Side-chain changes in a minibinder against a DJ-1/PfpI domain-containing protein

A surface that mixes hydrophobic side chains with charges of both signs poses an awkward problem: a binder has to cover the nonpolar parts without stranding polar groups away from water. The site considered here, on a DJ-1/PfpI domain-containing protein from Eubacteriales, is such a surface, built from helices and loops. All structures and outcomes below are computed predictions, and binding has not been measured.

Target sequence: MVYILLGTGFETAEALAPADVLRRGNVPVSLVGVSGPTVASAQAVTVTADLTLDQVQLAPGDMVMLPGGLGGVDVLEHSESAMALVRQAAAHPQMWVSAICAAPTLLARAGVLPAGSKGVCYPGMEDDLVNAGITPCMEQPFVVDGHFITGRAAGSSFDFGLALLTALAGADVAEQVRGAIHYQA

Starting minibinder, 63 residues: MKELSPEAQAVLDHARQIIEEGGMSDEEAFEFHAEVYAEGRLDYVEQYRVMRLVKAMVEEHNQ

Here is the predicted structure of the unmutated complex.
């Protein structure tokens, strides 16, 4: 199961493009309403969440995914319950943590990304990675390092989603979905 | 480090005033930043820097 954590002000494409890709690849996705049962994006798109935070139970193979959007990331940073899920997944080698855009900076500030690892974030925010001992790979639309996957920005949402699908379901499944959606990098 | 634009400094000065007058709850901070973002006054990186600086001011006020 992939749990996508939605705070008010989340980036629409960064949440929904990975959800679309993952579901096409038969990976279960739950939209988790951190701000409540309905959540508005930074672009004024309102979604009905599949779950609330108190309904999430992580198991081996699960992923916690953090979309960007400055408002959404701020909500997650101030949610003890959301950050507890992130830390739980990060501490378990058979669970995944993924984040895109501004959200990798939250993982860095929270000490979730291991020092000495590689990542990517929104261009111009690299200092938050560097200050946490993370090497920024800003020429990459996404970075996989251990059981952490980081994405660059909204324009990388499909690359990021396909990378999550590759990690969870394998390259053959991801390539079939890439073909079906006619994605050309 | 790049200096903040006059617009970003004006946003910080306004936030400082609010905080000095009675602090700023998490909800009030969220609404403050949401309004600035919706007005399109700051680019994304400057908005991010302002959010981090306002958080630091709130934490200092609460000590």
């Amino acid at each position: 199961m992939v749990y996508i954590l939605l705070g008010t002000g989340f980036e629409t494409a960064e949440a929904l493009a990975p959800a679309d890709v993952l579901r096409r690849g038969n990976v279960p996705v739950s939209l988790v309403g951190v701000s409540g049962p309905t959540v508005a994006s930074a672009q004024a798109v309102t979604v009905t969440a599949d779950l609330t935070l108190d309904q999430v139970q992580l198991a081996p193979g699960d992923m916690v995914m953090l979309p960007g959007g400055l408002g959404g990331v701020d909500v997650l940073e101030h949610s003890e319950s959301a950050m507890a899920l992130v830390r739980q997944a990060a501490a378990h080698p058979q669970m995944w943590v993924s984040a895109i855009c501004a959200a990798p900076t939250l993982l860095a500030r929270a000490g979730v990304l291991p020092a000495g690892s590689k990542g990517v974030c929104y261009p111009g925010m690299e200092d938050d990675l560097v200050n946490a001992g993370i090497t920024p790979c800003m020429e990459q639309p996404f970075v996989v390092d251990g059981h952490f996957i980081t994405g660059r920005a909204a324009g990388s949402s499909f690359d990021f989603g396909l990378a999550l699908l590759t990690a969870l379901a394998g390259a053959d499944v991801a390539e079939q979905v890439r073909g079906a959606i006619h994605y050309q990098a | 480090m790049k200096e903040l634009s006059p617009e970003a400094q004006a946003v910080l000065d306004h936030a400082r005033q609010i905080i000095e007058e009675g602090g700023m709850s998490d909800e009030e901070a969220f609404e403050f930043h949401a309004e600035v973002y919706a007005e399109g006054r700051l680019d994304y990186v400057e908005q991010y820097r302002v959010m981090r600086l306002v958080k630091a001011m709130v934490e200092e006020h609460n000590q």

At the start, the binder meets the target mainly through helix 3, using Y44, V45, Q47, Y48, M51, R52 and K55, while helix 2 contributes F30. Each step makes one mutation in the current lead, the best design up to that point, and is compared with it.

Step 1 is V45→P in binder helix 3, where valine rests against target Y122 and G124. The variant ranks worse, and the starting design remains the current lead. The complex cannot be placed with confidence, so the new contacts are unknown. Proline may alter the local backbone or fit this target loop less well.

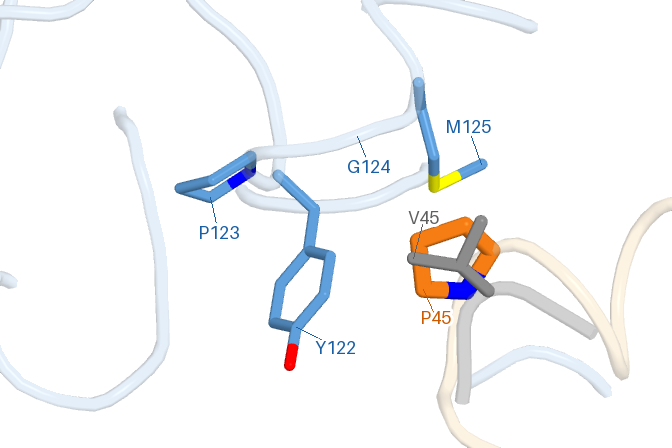
V45→P beside target Y122, P123, G124 and M125, with the old side chain in gray, the new one in orange and target residues in blue. Each close-up shows one of several predicted models, with close polar atoms joined by dashes; the text goes by what most predictions agree on, which may be fewer bonds.

Step 2, F30→M, replaces a helix 2 ring that contacts target T8 and G71. The modelled interface improves, and the variant becomes the current lead. Methionine lies against target V75 instead. Binder D26 now touches target H78, and binder K55 trades its salt bridge with target E77 for a hydrogen bond to H78. A flexible nonpolar chain may let the binder settle more comfortably against this target helix.

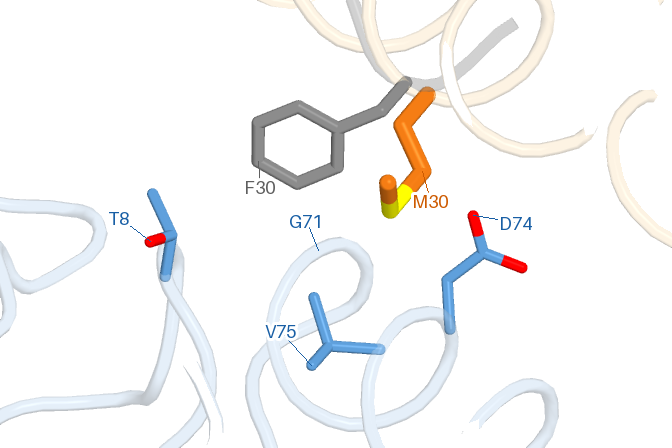
F30→M with target T8, G71, D74 and V75.

In step 3, Y48→E changes a helix 3 tyrosine that packs against target L70, T105, M125 and D128 and hydrogen bonds to T105, R109 and D128. The design ranks far worse and is dropped. No reliable binding arrangement emerges. Glutamate lacks the ring and would bring negative charge near target D128, both plausible costs.

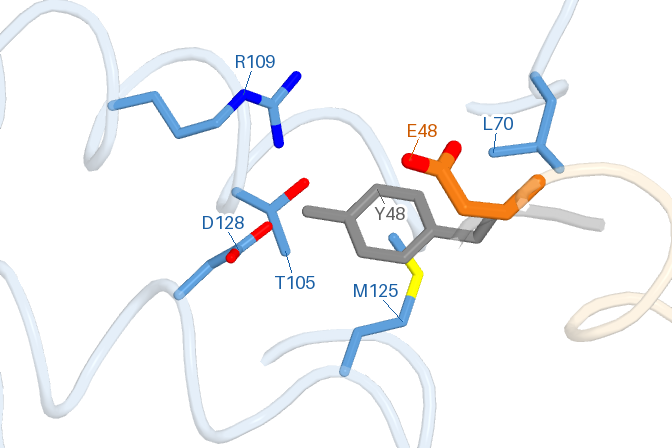
Y48→E among target L70, T105, R109, M125 and D128.

Step 4 makes R52→D, one helical turn further along. The arginine forms a salt bridge with target E77 and lies against target R109 despite their like charges. The modelled interface deteriorates sharply, so arginine stays. The predicted placement is too uncertain to yield contacts, but a short acidic side chain would presumably repel E77.

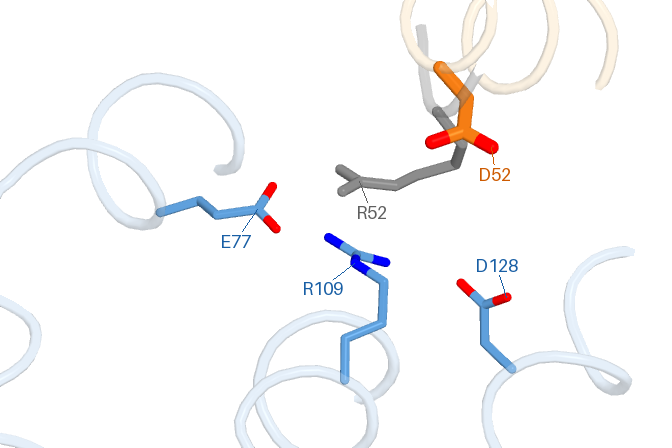
R52→D near target E77, R109 and D128.

Step 5 introduces Y37→R in helix 2, where tyrosine only grazes target A42. This design ranks better and takes over as the current lead. Arginine packs against target L70, and binder M30 gains contact with target D74. No new salt bridge appears, so the benefit may come from the reach and packing of the long side chain.

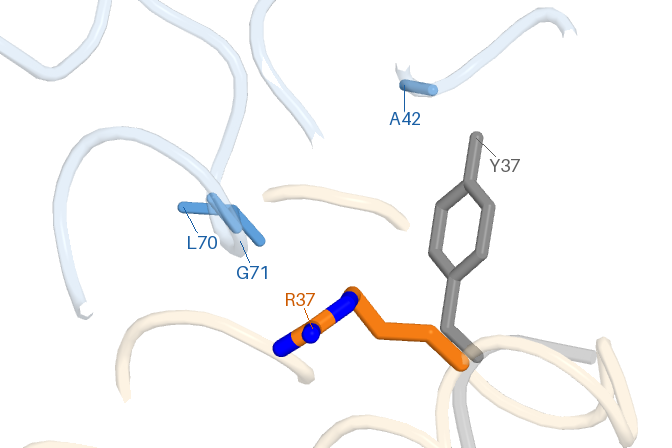
Y37→R with target A42, L70 and G71.

Step 6, M30→F, restores the original residue where methionine now leans on target D74. The modelled interaction gets weaker, and methionine is retained. Phenylalanine touches both D74 and V75 of the target, so lost contact does not explain the result. As in step 2, the rigid ring may simply be harder to accommodate.

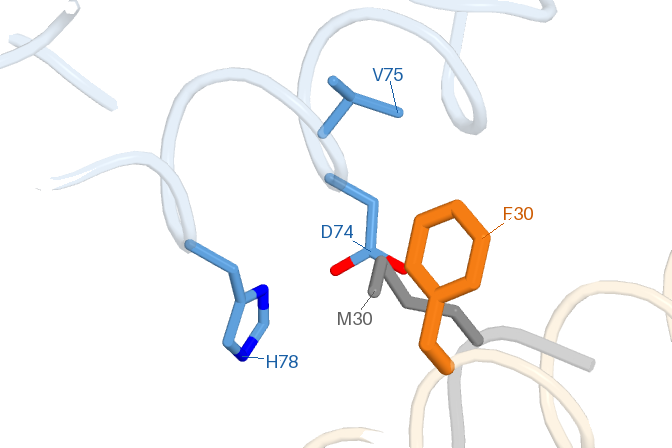
M30→F beside target D74, V75 and H78.

With M30→R, step 7 gives a positive charge to the same position next to target D74. The variant ranks worse and is set aside. Arginine merely brushes target D74 and V75, forming no salt bridge. Binder Y48 gains packing against target D128, but binder R37 loses target L70. Position 30 seems to reward close packing more than complementary charge.

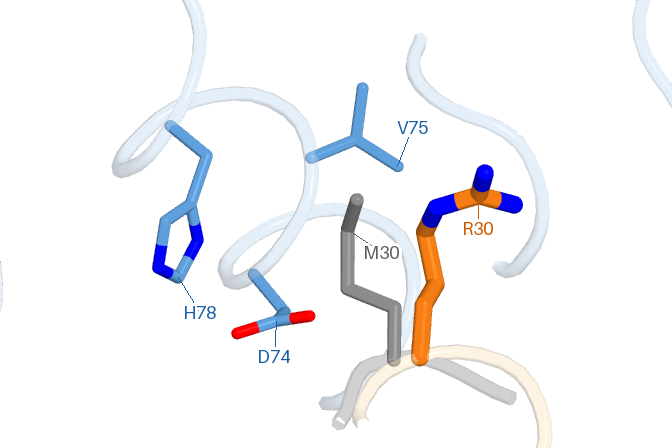
M30→R beside target D74, V75 and H78.

Step 8 is M51→Y, at a helix 3 methionine in contact with target L70 and D74. The modelled interface deteriorates, leaving the current lead unchanged. Tyrosine packs against and hydrogen bonds to target D74 and E77, and binder R37 reaches target G71. However, binder R52 switches its salt bridge from target E77 to D128, and binder Y48 loses its hydrogen bond to target R109. The bulky ring appears to make its contacts at its neighbors' expense.

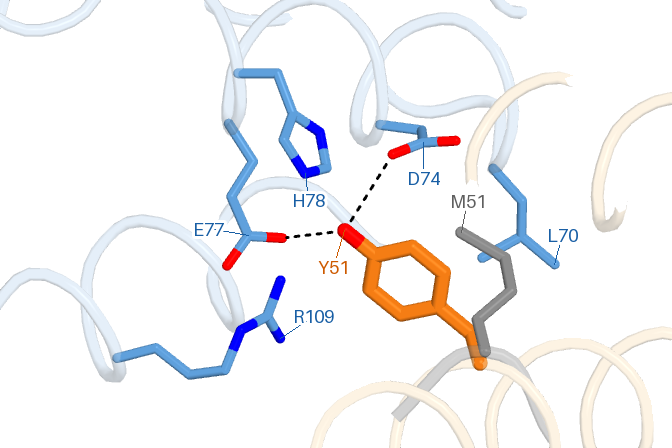
M51→Y with target L70, D74, E77, H78 and R109.

In step 9, M51→G removes that same side chain from target L70 and D74. The design ranks worse, and methionine stays. Glycine makes no consistent contact with the target. The lost packing is a likely cause, perhaps together with glycine's tendency to destabilize helices.

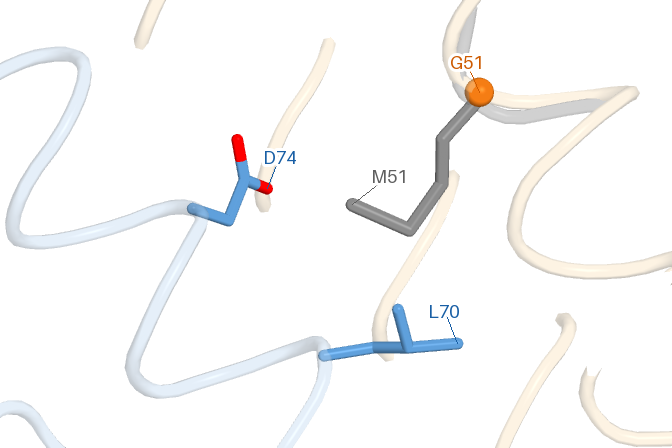
M51→G near target L70 and D74.

Step 10 makes Y48→I, where tyrosine sits against target L70, T105 and M125 and hydrogen bonds to T105, R109 and D128. The variant ranks far worse and is discarded. Its position on the target is too uncertain to interpret. Isoleucine is hydrophobic but short, branched and without a hydroxyl, so it probably cannot serve the polar part of this site.

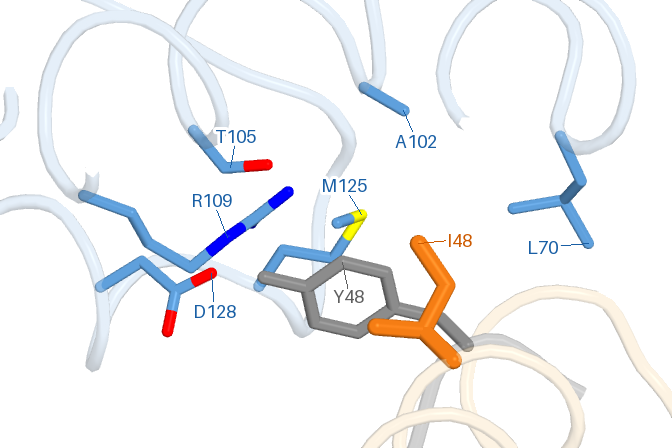
Y48→I among target L70, A102, T105, R109, M125 and D128.

Step 11, H33→N, alters a helix 2 histidine that makes only glancing contact with target D74. The modelled interaction gets stronger, and N33 joins M30 and R37 in the current lead. Asparagine hydrogen bonds to target D74. Binder K55 gains packing against target E77, while binder Y44 loses its hydrogen bond to the backbone of target G69. The compact amide seems better placed than the histidine ring to donate to the carboxylate.

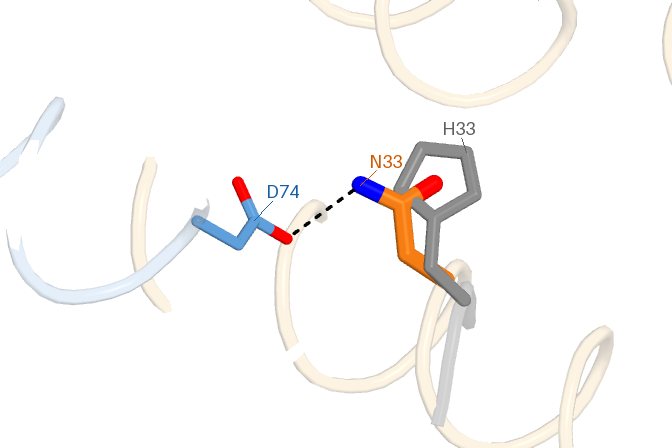
H33→N next to target D74.

Step 12 applies Y48→I to this updated design, in which tyrosine contacts target L70, T105, M125 and D128 and keeps the same hydrogen bonds. The modelled interface deteriorates greatly, and tyrosine is kept. Isoleucine still touches target L70 and M125, but the hydrogen bonds vanish, as does the one from binder Y44 to the L70 backbone. Binder R37 and R52 gain salt bridges to target D74 and D128, respectively, and binder Q47 meets L70. These additions apparently cannot replace the tyrosine's polar network.

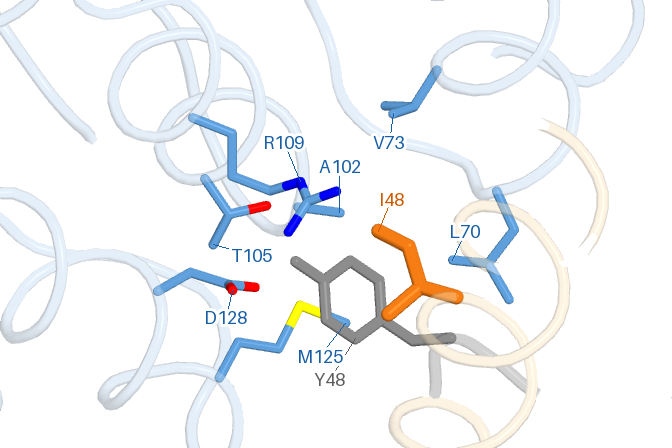
Y48→I with target L70, V73, A102, T105, R109, M125 and D128.

In step 13, R52→E reverses the charge of the arginine that pairs with target E77 and lies along target R109. The design ranks worse and is not carried forward. Glutamate packs against R109 and forms a salt bridge with it, but sits near the negative E77. Together with step 4, this suggests that complementing E77 matters more than complementing R109.

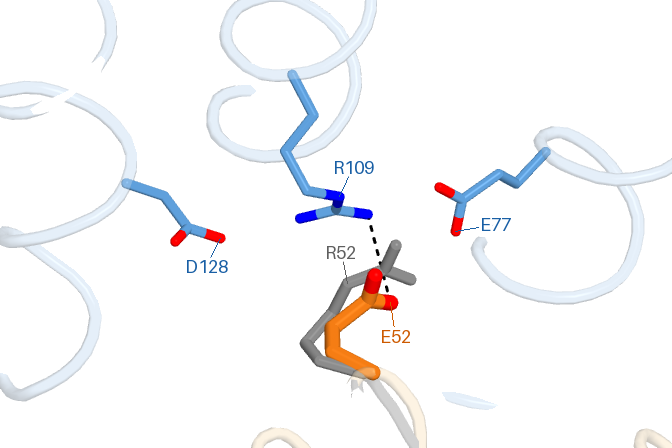
R52→E near target E77, R109 and D128.

Step 14 makes M30→R now that methionine nestles against target D74, V75 and H78. The modelled interaction gets much weaker, and the current lead stands. Arginine scarcely reaches D74, and binder N33 loses its hydrogen bond there. Binder D26 and K55 also lose packing against target H78 and E77, respectively. The penalty may exceed that of step 7 because more contacts now depend on the fit at position 30.

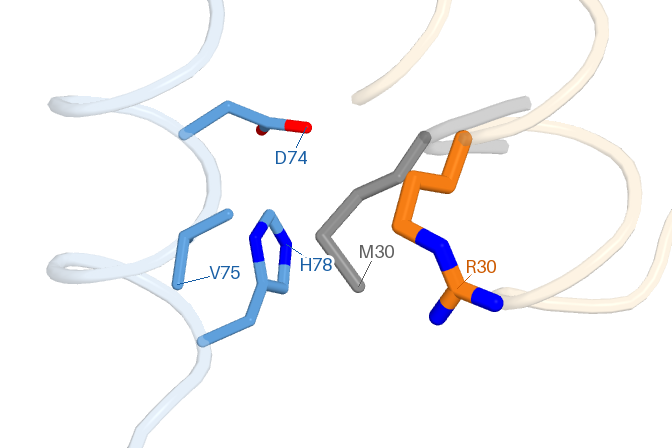
M30→R with target D74, V75 and H78.

Step 15, Y48→Q, puts an amide in place of the tyrosine that spans target L70 and M125 and the polar T105, R109 and D128. The variant ranks far worse and is dropped. Glutamine retains packing against L70 and M125 and a hydrogen bond to T105, but none to R109 or D128. Binder Y44 regains its bond to the target G69 backbone and binder Q47 touches L70, while binder N33 loses its bond to target D74. Polarity without tyrosine's length and ring appears insufficient.

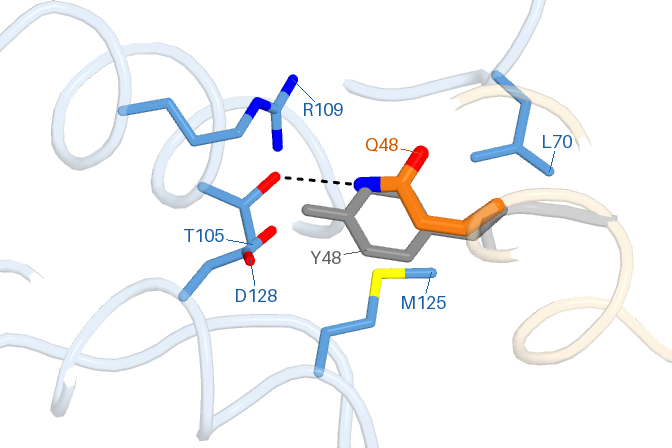
Y48→Q among target L70, T105, R109, M125 and D128.

Step 16 is K55→F, at a helix 3 lysine that rests on target E77 and hydrogen bonds to target H78. The modelled interface deteriorates, so lysine remains. Phenylalanine packs against target D74 and H78 without that hydrogen bond, and the bond from binder N33 to D74 also disappears. A flexible donor probably suits this polar patch better than a nonpolar ring.

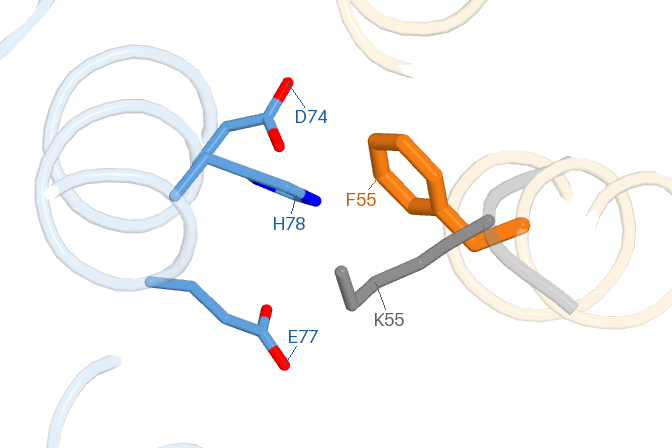
K55→F beside target D74, E77 and H78.

In step 17, M30→E substitutes an acid for the methionine lying against target D74, V75 and H78. The design ranks far worse, and the current lead is unchanged. Glutamate gives up that packing and places its charge near D74, where repulsion is likely. Binder D26 loses target H78, binder N33 loses its bond to D74, and binder K55 shifts its packing from target E77 to H78.

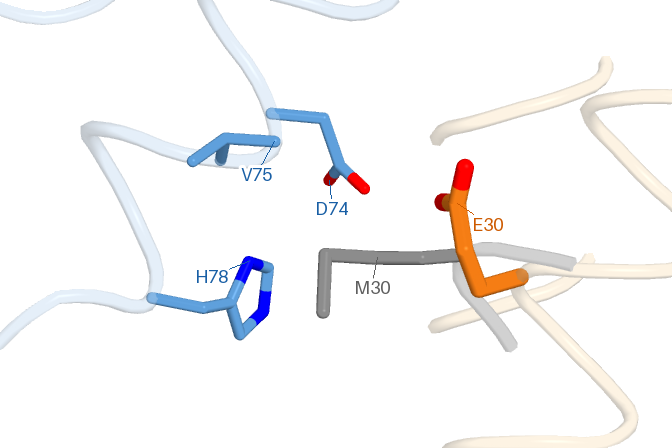
M30→E beside target D74, V75 and H78.

The best design overall is that of step 11, carrying F30→M, H33→N and Y37→R. It ranks far better than the starting design, and its interface is predicted with confidence.

Final sequence: MKELSPEAQAVLDHARQIIEEGGMSDEEAMEFNAEVRAEGRLDYVEQYRVMRLVKAMVEEHNQ

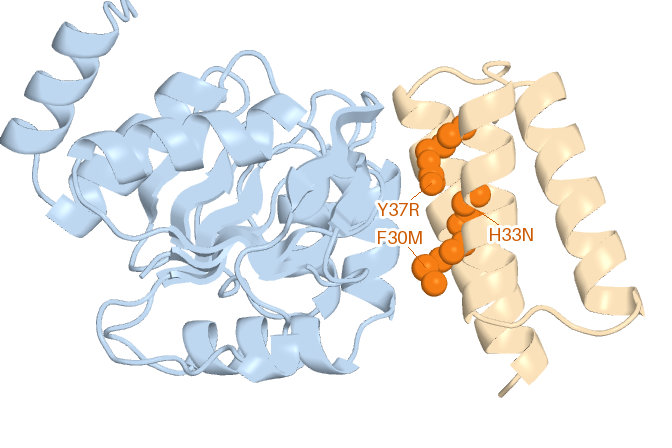
The final complex, with the target in pale blue, the binder in pale orange and side chains that differ from the start as orange spheres.

The predictions favor a binder anchored by Y48 on helix 3, with its ring against target L70 and M125 and hydrogen bonds to target T105, R109 and D128. On the same helix they favor valine over proline at 45, a flexible nonpolar methionine at 51, a positive arginine at 52 facing target E77, and a lysine at 55 that hydrogen bonds to target H78. Binder Y44 covers target L70, C101, Y122 and M125, although no mutation tests its importance.

On helix 2, the source of all the gains, the predictions favor methionine at 30 against target D74, V75 and H78, a small hydrogen-bond donor at 33 for D74, and a long arginine at 37 reaching target L70. They disfavor charge or a rigid ring at binder position 30, every tested replacement of Y48, glycine or tyrosine at 51, an acid at 52 and phenylalanine at 55. In these models, new hydrogen bonds and salt bridges do not make up for disturbing the network around binder Y48.